# Reshaping a minibinder against a bacterial DUF5069 protein

The starting design is a helical minibinder of 79 residues, modelled against a bacterial DUF5069 domain-containing protein. Every structure and binding effect here comes from computation, not measurement.

Target: MKNVGLRSPSEQVGGFVYFGRMVDQMRAHASGQLPPDYQANLGKGLDELCVNFLGVSYNLVVQYVSEGLSDEAILQSCFGMGHRPSEAEIYNLHVERIHA

Starting design: MSPKEAVLAFLRLAMRIVRRRLAKVTDEEERKRLEKLLSKLKELYEKYSKMPDEEIDPIELFNVVIYLFIKYWEDPAFQ

The predicted pose of the binder on its target:
């Protein structure tokens, strides 16, 4: 499926679906290239789920995008700068157990 | 907070998001899809409520929830 140069919501970054698509939307919006239909949904629905799971605000991720960070660097920054709330801490601990 | 408490809180958030939309929706086909999504989220909630902490994979749950939203929360721009 092709979406004006945005990744499929199913594509993974660091084992997470959707995160890469959300970041693509943020990058496209920052450069004035995000179509109006996509703009209406920014920060809502799937975006809200994603950022809440990571324990960060939507705008913090936008900040990381504005800094020019790679996908993986943004994800790593979310874990560090999210102050590891209970959900994020549990996620990091669980991931380590899977890979140990 | 335990892995179970965390994933159940996440599922409650997901259900809250769907209920918020349902309160505003006027299209019957959209309503039916959202009611199906809510039903699926309730099933996940019950499943994870009974699951031992050591069997809980939060990333797997996150991905399943996202796939459900992709399927039922439909936005033509995402299709």
């Amino acid at each position: 499926m092709k979406n004006v140069g945005l990744r499929s919501p199913s594509e993974q970054v660091g084992g997470f679906v959707y995160f890469g698509r959300m970041v693509d939307q943020m990058r496209a919006h920052a450069s004035g290239q995000l179509p109006p239909d996509y703009q209406a949904n920014l920060g809502k629905g799937l975006d809200e789920l994603c950022v809440n799971f990571l324990g960060v605000s939507y705008n913090l991720v936008v900040q990381y995008v504005s800094e020019g960070l790679s996908d993986e660097a943004i994800l790593q920054s979310c874990f560090g700068m999210g102050h590891r709330p209970s959900e994020a801490e549990i996620y990091n601990l669980h991931v380590e157990r899977i890979h140990a | 907070m335990s892995p179970k408490e965390a994933v159940l809180a996440f599922l409650r958030l997901a259900m809250r998001i769907v209920r918020r939309r349902l309160a505003k929706v006027t299209d019957e086909e959209e309503r039916k899809r959202l009611e199906k999504l809510l039903s699926k989220l309730k099933e996940l909630y019950e499943k994870y409520s009974k699951m031992p902490d050591e069997e809980i994979d939060p990333i797997e749950l996150f991905n399943v929830v996202i796939y459900l939203f992709i399927k039922y929360w439909e936005d033509p721009a995402f299709q």

The binder's first helix lies along the target's Glu48, Leu49, Asn52 and Phe53. Its third helix covers a largely hydrophobic surface that includes target Phe16, Val17, Leu46 and Cys50, while its tail reaches target Gln25, Tyr38 and Asn41.

All mutations are in the binder. Each mutant is built from the running best and compared with it, beginning with the starting design.

## Glutamine in place of Phe62 and Asp75

Do these mutations do anything to binding?

Prediction: Yes, they weaken it greatly. Phe62, on the third helix, packs against the target's Phe16, Val17, Cys50 and Phe53, whereas polar glutamine keeps only Phe53. In the tail, Gln75 loses aspartate's hydrogen bond to target Asn41. Either loss could contribute.

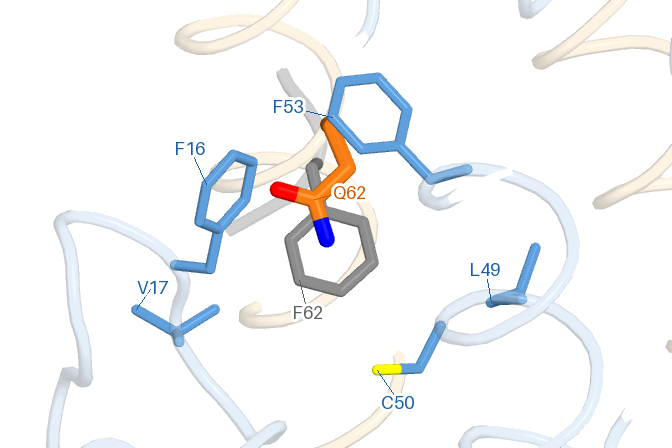
Glutamine (orange) in place of Phe62 (gray), with target Phe16, Val17, Cys50 and Phe53 (blue). Throughout, dashed lines are the polar contacts of just the one model drawn; a bond that most other predictions lack is treated as absent in the text.

## Threonine in place of Ile56, asparagine in place of Asp57, leucine in place of Phe62

How does this mutant bind compared with the running best?

Prediction: Far more weakly. Leu62 is hydrophobic but smaller, retaining target Phe16 and Phe53 while missing Val17 and Cys50. The binder shifts, and a new hydrogen bond from Asn57 to target Glu87 apparently cannot compensate. Position 56 makes no lasting contact either way.

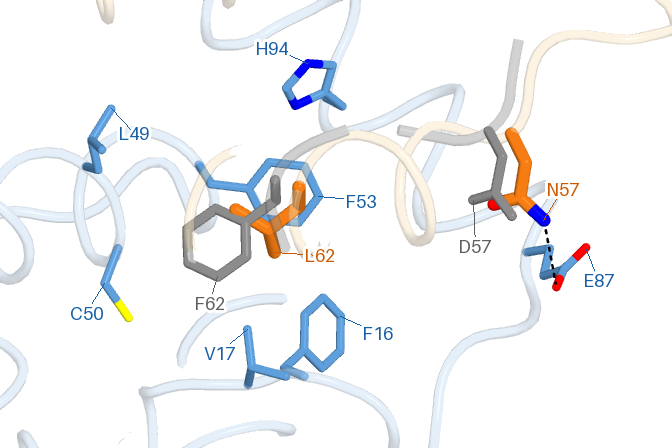
Leucine in place of Phe62 and asparagine in place of Asp57, with target Phe16, Phe53 and Glu87.

## Phenylalanine in place of Pro3, histidine in place of Leu13, tryptophan in place of Phe62

Should we worry that these changes might wreck binding?

Prediction: Yes, it worsens sharply. Trp62 packs widely and hydrogen bonds to the target's Val17 backbone, but neighbouring Pro58, Ile66 and Tyr67 lose packing, perhaps because the larger ring crowds them. His13 trades target Asn52 for a hydrogen bond to Glu48, and Phe3 only grazes the target.

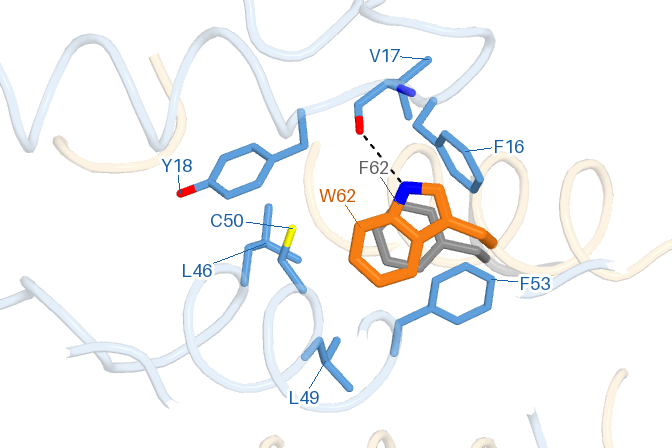
Tryptophan in place of Phe62, with target Phe16, Val17, Leu49 and Phe53.

## Methionine in place of Phe62, tryptophan in place of Asn63

Which way does binding move?

Prediction: Downward. Met62 holds only target Phe53. Asn63's small amide hydrogen bonds to the backbone of target Gly15 and Val17; tryptophan gives that up for packing on Gln12 and Val17, and the binder repositions.

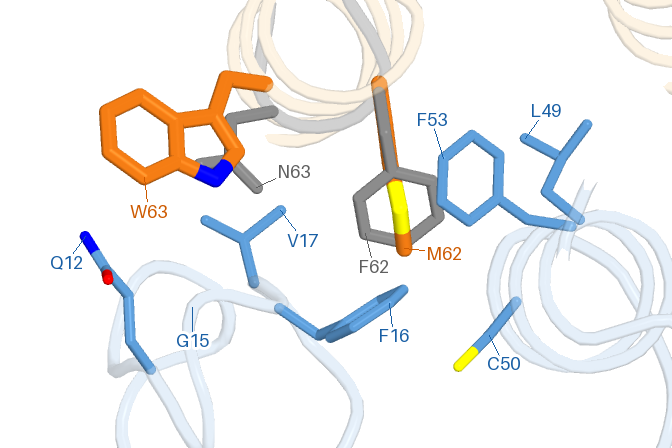
Methionine in place of Phe62 and tryptophan in place of Asn63, with target Gln12, Gly15, Val17 and Phe53.

## Valine in place of Leu13, isoleucine in place of Phe62, leucine in place of Ala77

What happens to binding with this set?

Prediction: It gets weaker. Ile62 also reaches only target Phe53, suggesting that hydrophobicity cannot replace a broad ring. Val13 keeps target Asn52, Leu77 merely brushes the Tyr38 that alanine packs against, and the pose moves.

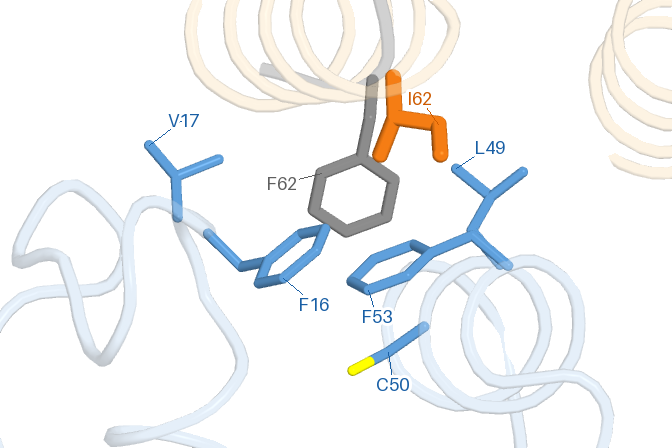
Isoleucine in place of Phe62, with target Phe16, Val17, Cys50 and Phe53.

## Glycine in place of Arg33, tyrosine in place of Phe78

Does this pair affect binding at all?

Prediction: Yes, it strengthens it, and this mutant becomes the running best. Phe78 rests on target Gln25 and Asn41. Tyrosine, with its added hydroxyl, instead packs on target Leu46 and hydrogen bonds to its backbone, while Ala77 gains a backbone hydrogen bond to target Arg21. Position 33, on the second helix, has no steady target contact, so the tail is the likelier cause, though neither mutation is tested alone.

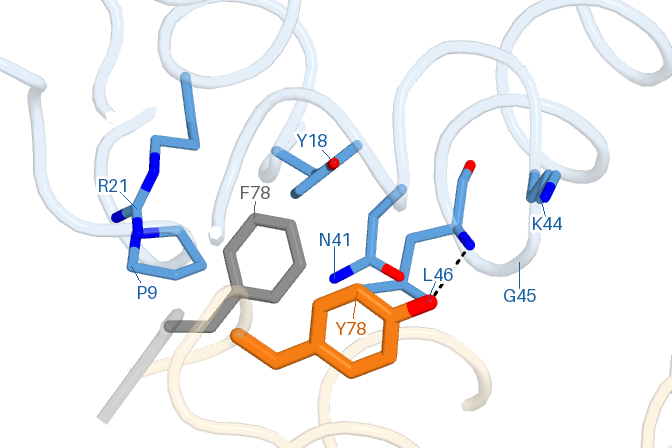
Tyrosine in place of Phe78, with target Arg21, Asn41 and Leu46.

## Aspartate in place of Phe10, histidine in place of Val65

How does this mutant compare with the new running best?

Prediction: It binds far more weakly, and no reliable pose emerges. Phe10, on the first helix, covers target Leu49 and Phe53, where a charge would plausibly be costly. Val65 only skims that Leu49. Without a trustworthy structure, the explanation stays tentative.

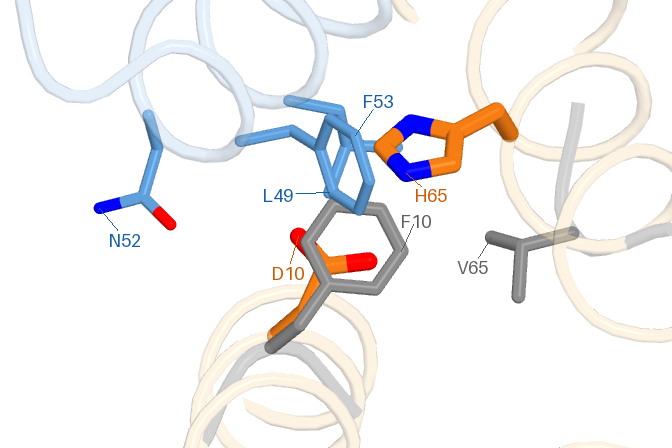
Aspartate in place of Phe10 and histidine in place of Val65, laid onto the earlier pose beside target Leu49 and Phe53.

## Valine in place of Met1, lysine in place of Ile59, glutamine in place of Tyr78

Is there reason to fear for binding here?

Prediction: Yes, it worsens. Gln78 loses tyrosine's hold on target Leu46, the pose shifts, and the tail's hydrogen bonds to target Arg21 and Asn41 disappear. Lys59 keeps target Phe16 and adds Gly15, but brings charge to a hydrophobic edge. Position 1 stays free.

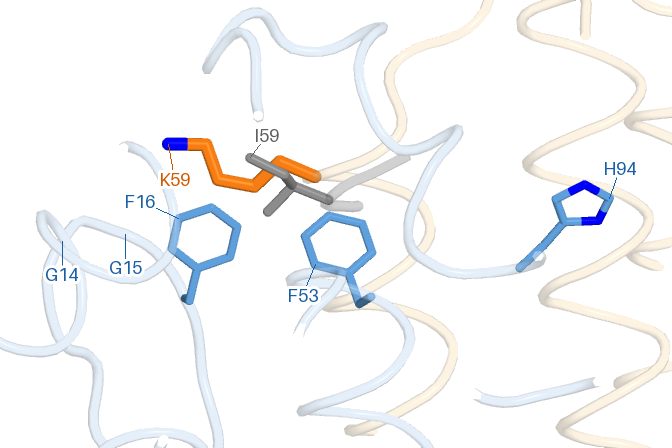
Lysine in place of Ile59, with target Gly15 and Phe16.

## Valine in place of Ile59, tyrosine in place of Phe62

In which direction does binding change?

Prediction: Neither; it stays about level. Tyr62 preserves phenylalanine's packing and adds a hydrogen bond to the target's Val17 backbone. Val59 touches target Phe53 as well as Phe16. These additions bring no clear gain, so the pair is set aside.

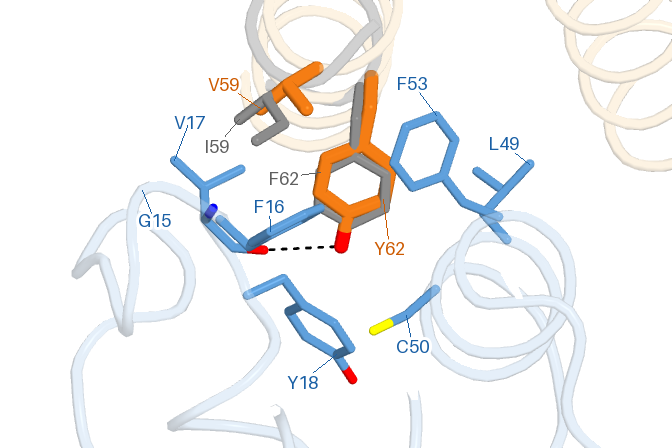
Tyrosine in place of Phe62 and valine in place of Ile59, with target Phe16, Val17 and Phe53.

## Phenylalanine in place of Pro58 and Ala77, valine in place of Phe62

What do these mutations do to binding?

Prediction: It gets weaker. Phe58 extends to target Tyr91 and His94, and Phe77 adds target Asn41, but little Val62 retains only target Phe53. Asp57 also approaches the like-charged target Glu87, and Asp75 and Gln79 lose hydrogen bonds. Extra peripheral packing seems unable to offset these costs.

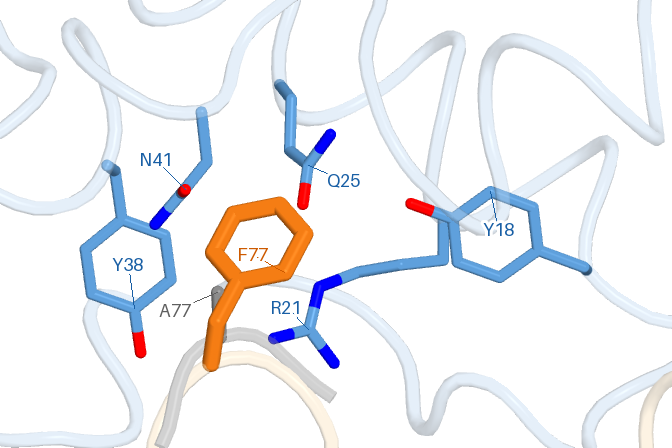
Phenylalanine in place of Ala77, with target Arg21, Tyr38 and Asn41.

## Methionine in place of Tyr67 and Tyr78, asparagine in place of Gln79

Do these substitutions make any difference to binding?

Prediction: Yes, they weaken it. Met67 keeps tyrosine's contacts with target Ser10 and Val17, which points toward the tail. There, Met78 abandons target Leu46 for a backbone hydrogen bond to Asn41, Ala77 and Asn79 let go of target Arg21, and the binder shifts.

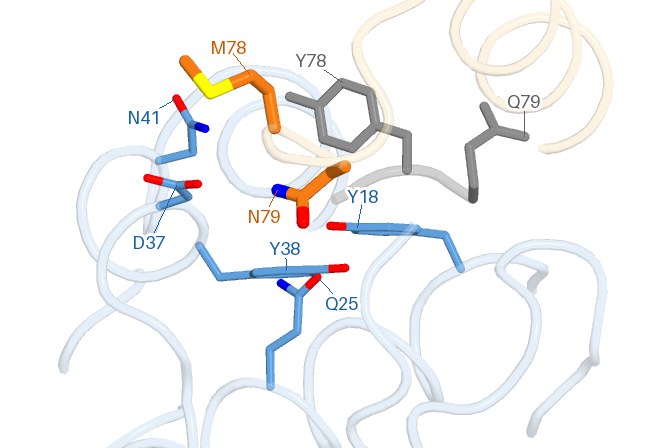
Methionine in place of Tyr78 and asparagine in place of Gln79, with target Tyr38 and Asn41 and the old binder laid onto the new pose.

## Proline in place of Leu13, alanine in place of Arg20, valine in place of Ile70

How well does this mutant bind relative to the running best?

Prediction: More weakly. Pro13 loses most of leucine's packing on target Leu49 and Asn52, and proline tends to disrupt helices. Ala20 removes the salt bridge to target Glu48. Val70 still meets target Pro9, so the first helix is the likelier problem.

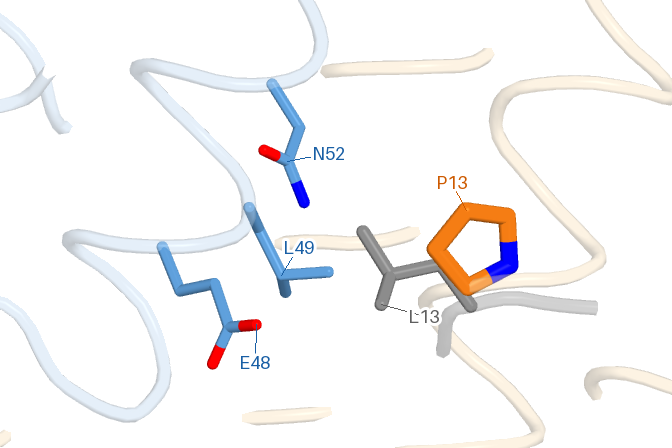
Proline in place of Leu13, with target Glu48, Leu49 and Asn52.

## Threonine in place of Ser2, glutamine in place of Lys42, methionine in place of Tyr67

Should we expect these changes to damage binding?

Prediction: No, they seem to leave it alone, and the running best stands. Positions 2 and 42 make no steady target contact. Met67 keeps target Ser10 but loses Val17, suggesting that this position can manage without a ring.

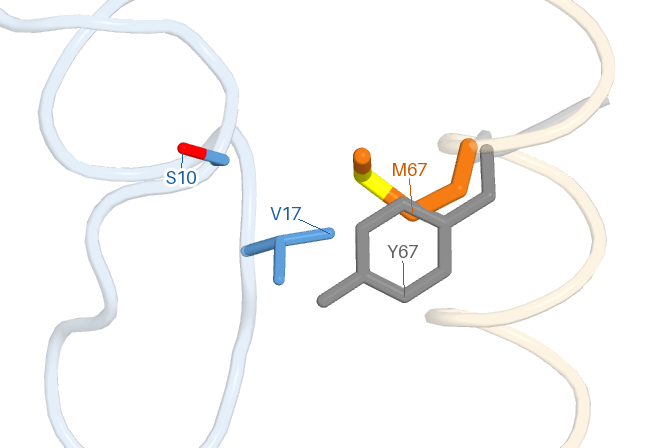
Methionine in place of Tyr67, with target Ser10 and Val17.

## Glutamate in place of Lys24, glycine in place of Tyr78, asparagine in place of Gln79

Does binding go up or down?

Prediction: Down. Glycine has no side chain to lay on target Leu46, and its flexibility may loosen the tail. The backbone hydrogen bonds to target Arg21 vanish and the pose changes. Position 24 stays off the interface.

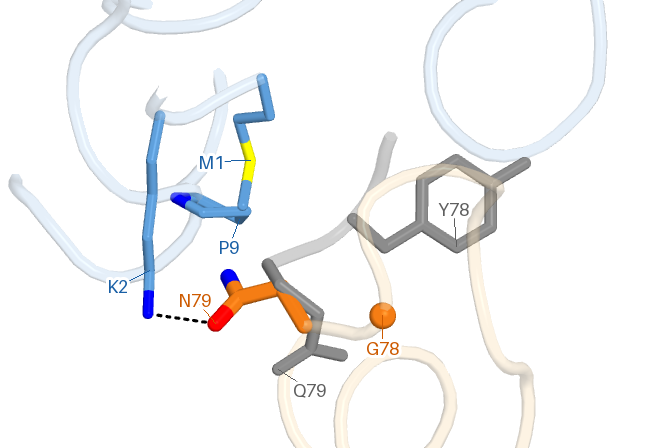
Glycine in place of Tyr78 and asparagine in place of Gln79, with target Met1, Lys2 and Pro9 and the old binder laid onto the new pose.

## Histidine in place of Ala6, valine in place of Ile59, tyrosine in place of Phe62

What happens if we go with this combination?

Prediction: Binding improves, making this the running best. Ala6, on the first helix, has no steady contact, but histidine packs on target Phe53 and hydrogen bonds to its backbone. Val59 and Tyr62 repeat their earlier contacts. Since that pair alone is neutral, His6 appears to supply the gain, at least in their company.

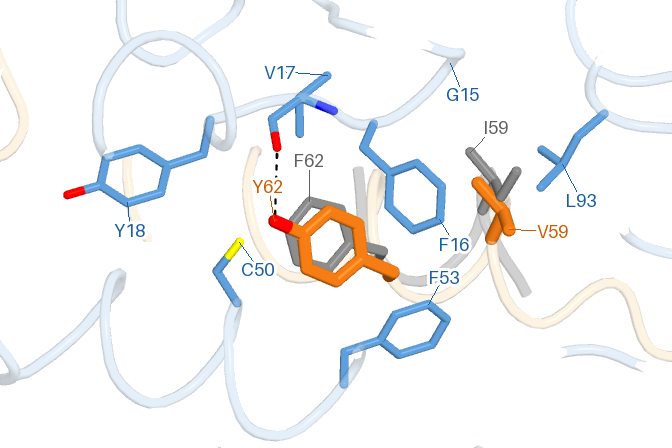
Tyrosine in place of Phe62 and valine in place of Ile59, with target Phe16, Val17, Cys50 and Phe53.

## Isoleucine in place of Pro76, asparagine in place of Gln79

Do these tail mutations alter binding?

Prediction: Not really, and they are not kept. Pro76 hardly meets the target, whereas Ile76 packs on its Gly45 and Leu46 as Tyr78 withdraws from Leu46. Asn79 exchanges target Arg21 for Asn41. One hydrophobic side chain may be standing in for another.

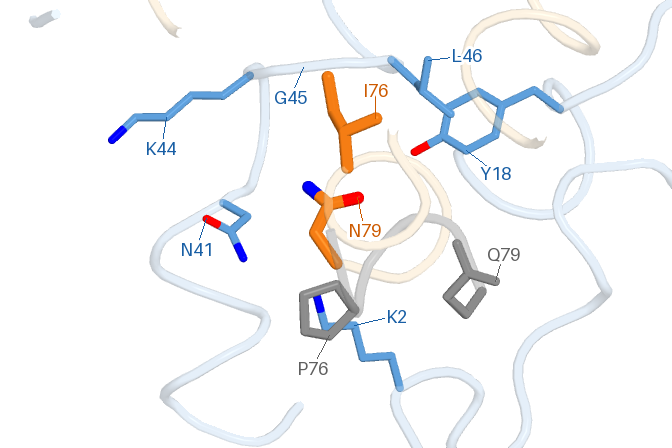
Isoleucine in place of Pro76 and asparagine in place of Gln79, with target Asn41, Gly45 and Leu46 and the old binder laid onto the new pose.

## Threonine in place of Ser2, alanine in place of Trp73, asparagine in place of Gln79

How does this mutant measure up to the running best?

Prediction: It binds much the same, so nothing is carried forward. Neither Ser2 nor Trp73 has a steady target contact to lose by now. Asn79 gives up the backbone hydrogen bond to target Arg21, which therefore looks dispensable.

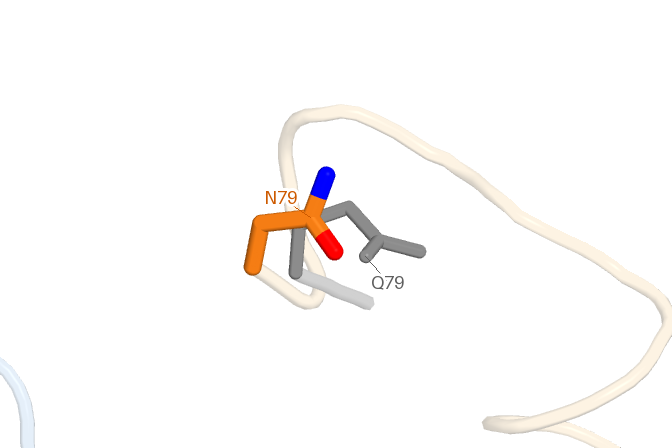
Asparagine in place of Gln79, with no target residue near enough to draw.

## Phenylalanine in place of Leu13 and Tyr62, proline in place of Ala77

Might these mutations ruin binding?

Prediction: No, it is roughly unchanged, and the running best stays. Phe13 matches leucine's contacts with target Glu48, Leu49 and Asn52. Phe62 keeps its packing without the hydrogen bond to target Val17, suggesting that the ring matters more than the hydroxyl. Ala77's hydrogen bond to target Arg21 and Tyr78's to target Leu46 also go, at little apparent cost.

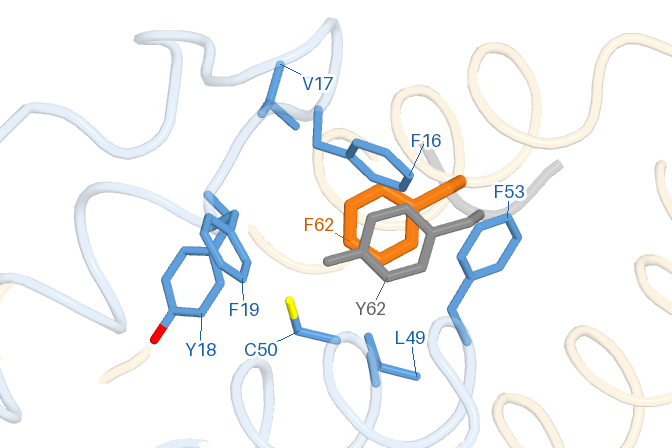
Phenylalanine in place of Tyr62, with target Phe16, Val17, Cys50 and Phe53.

## Histidine in place of Phe10, glutamine in place of Tyr62

Which direction does binding take?

Prediction: Downward. His10 still meets target Leu49 and Phe53, though with a more polar ring. Gln62 hydrogen bonds to the target's Leu49 backbone but leaves Phe16, Val17 and Cys50, and the binder's Leu13 loses packing too. Again, a hydrogen bond seems a poor trade for an aromatic ring.

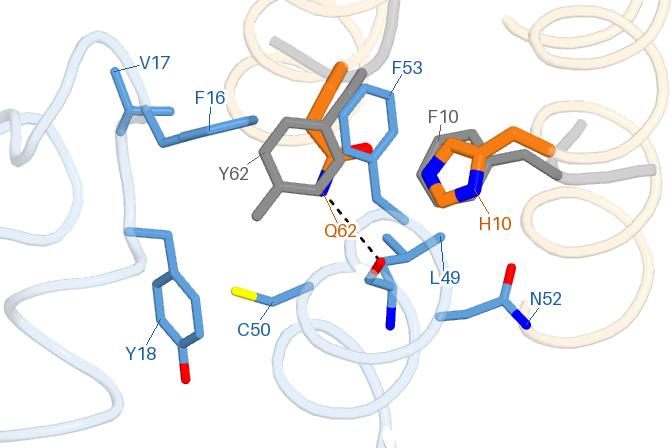
Glutamine in place of Tyr62 and histidine in place of Phe10, with target Phe16, Val17, Leu49 and Phe53.

## The overall best and what the target favors

The best design carries His6, Gly33, Val59, Tyr62 and Tyr78. It is predicted to bind far better than the start, with a confidently modelled interface.

Final design: MSPKEHVLAFLRLAMRIVRRRLAKVTDEEERKGLEKLLSKLKELYEKYSKMPDEEIDPVELYNVVIYLFIKYWEDPAYQ

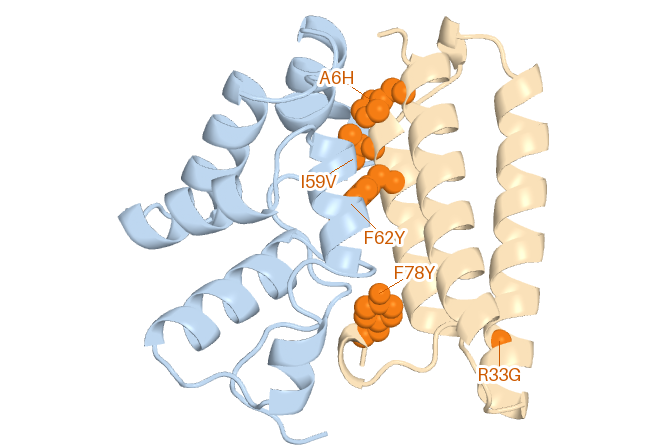
The final complex, with the target pale blue, the binder pale orange and side chains that differ from the start as orange spheres.

The predictions favor phenylalanine or tyrosine at binder position 62, spanning target Phe16, Val17, Cys50 and Phe53. Every mutant with another residue there fares worse, although each also carries other mutations. Beside it, they favor keeping Asn63 for its hydrogen bonds to the target backbone.

On the first helix, they favor His6 against target Phe53, Phe10 over target Leu49, leucine or phenylalanine at 13, and Arg20 facing target Glu48. In the tail, tyrosine at 78 suits target Leu46, while positions 73 and 79 look forgiving.

The changes to avoid, judging from these combined mutants, are charge or polarity at 10, proline at 13, an aliphatic, non-aromatic polar or oversized residue at 62, and loss of the ring at 78.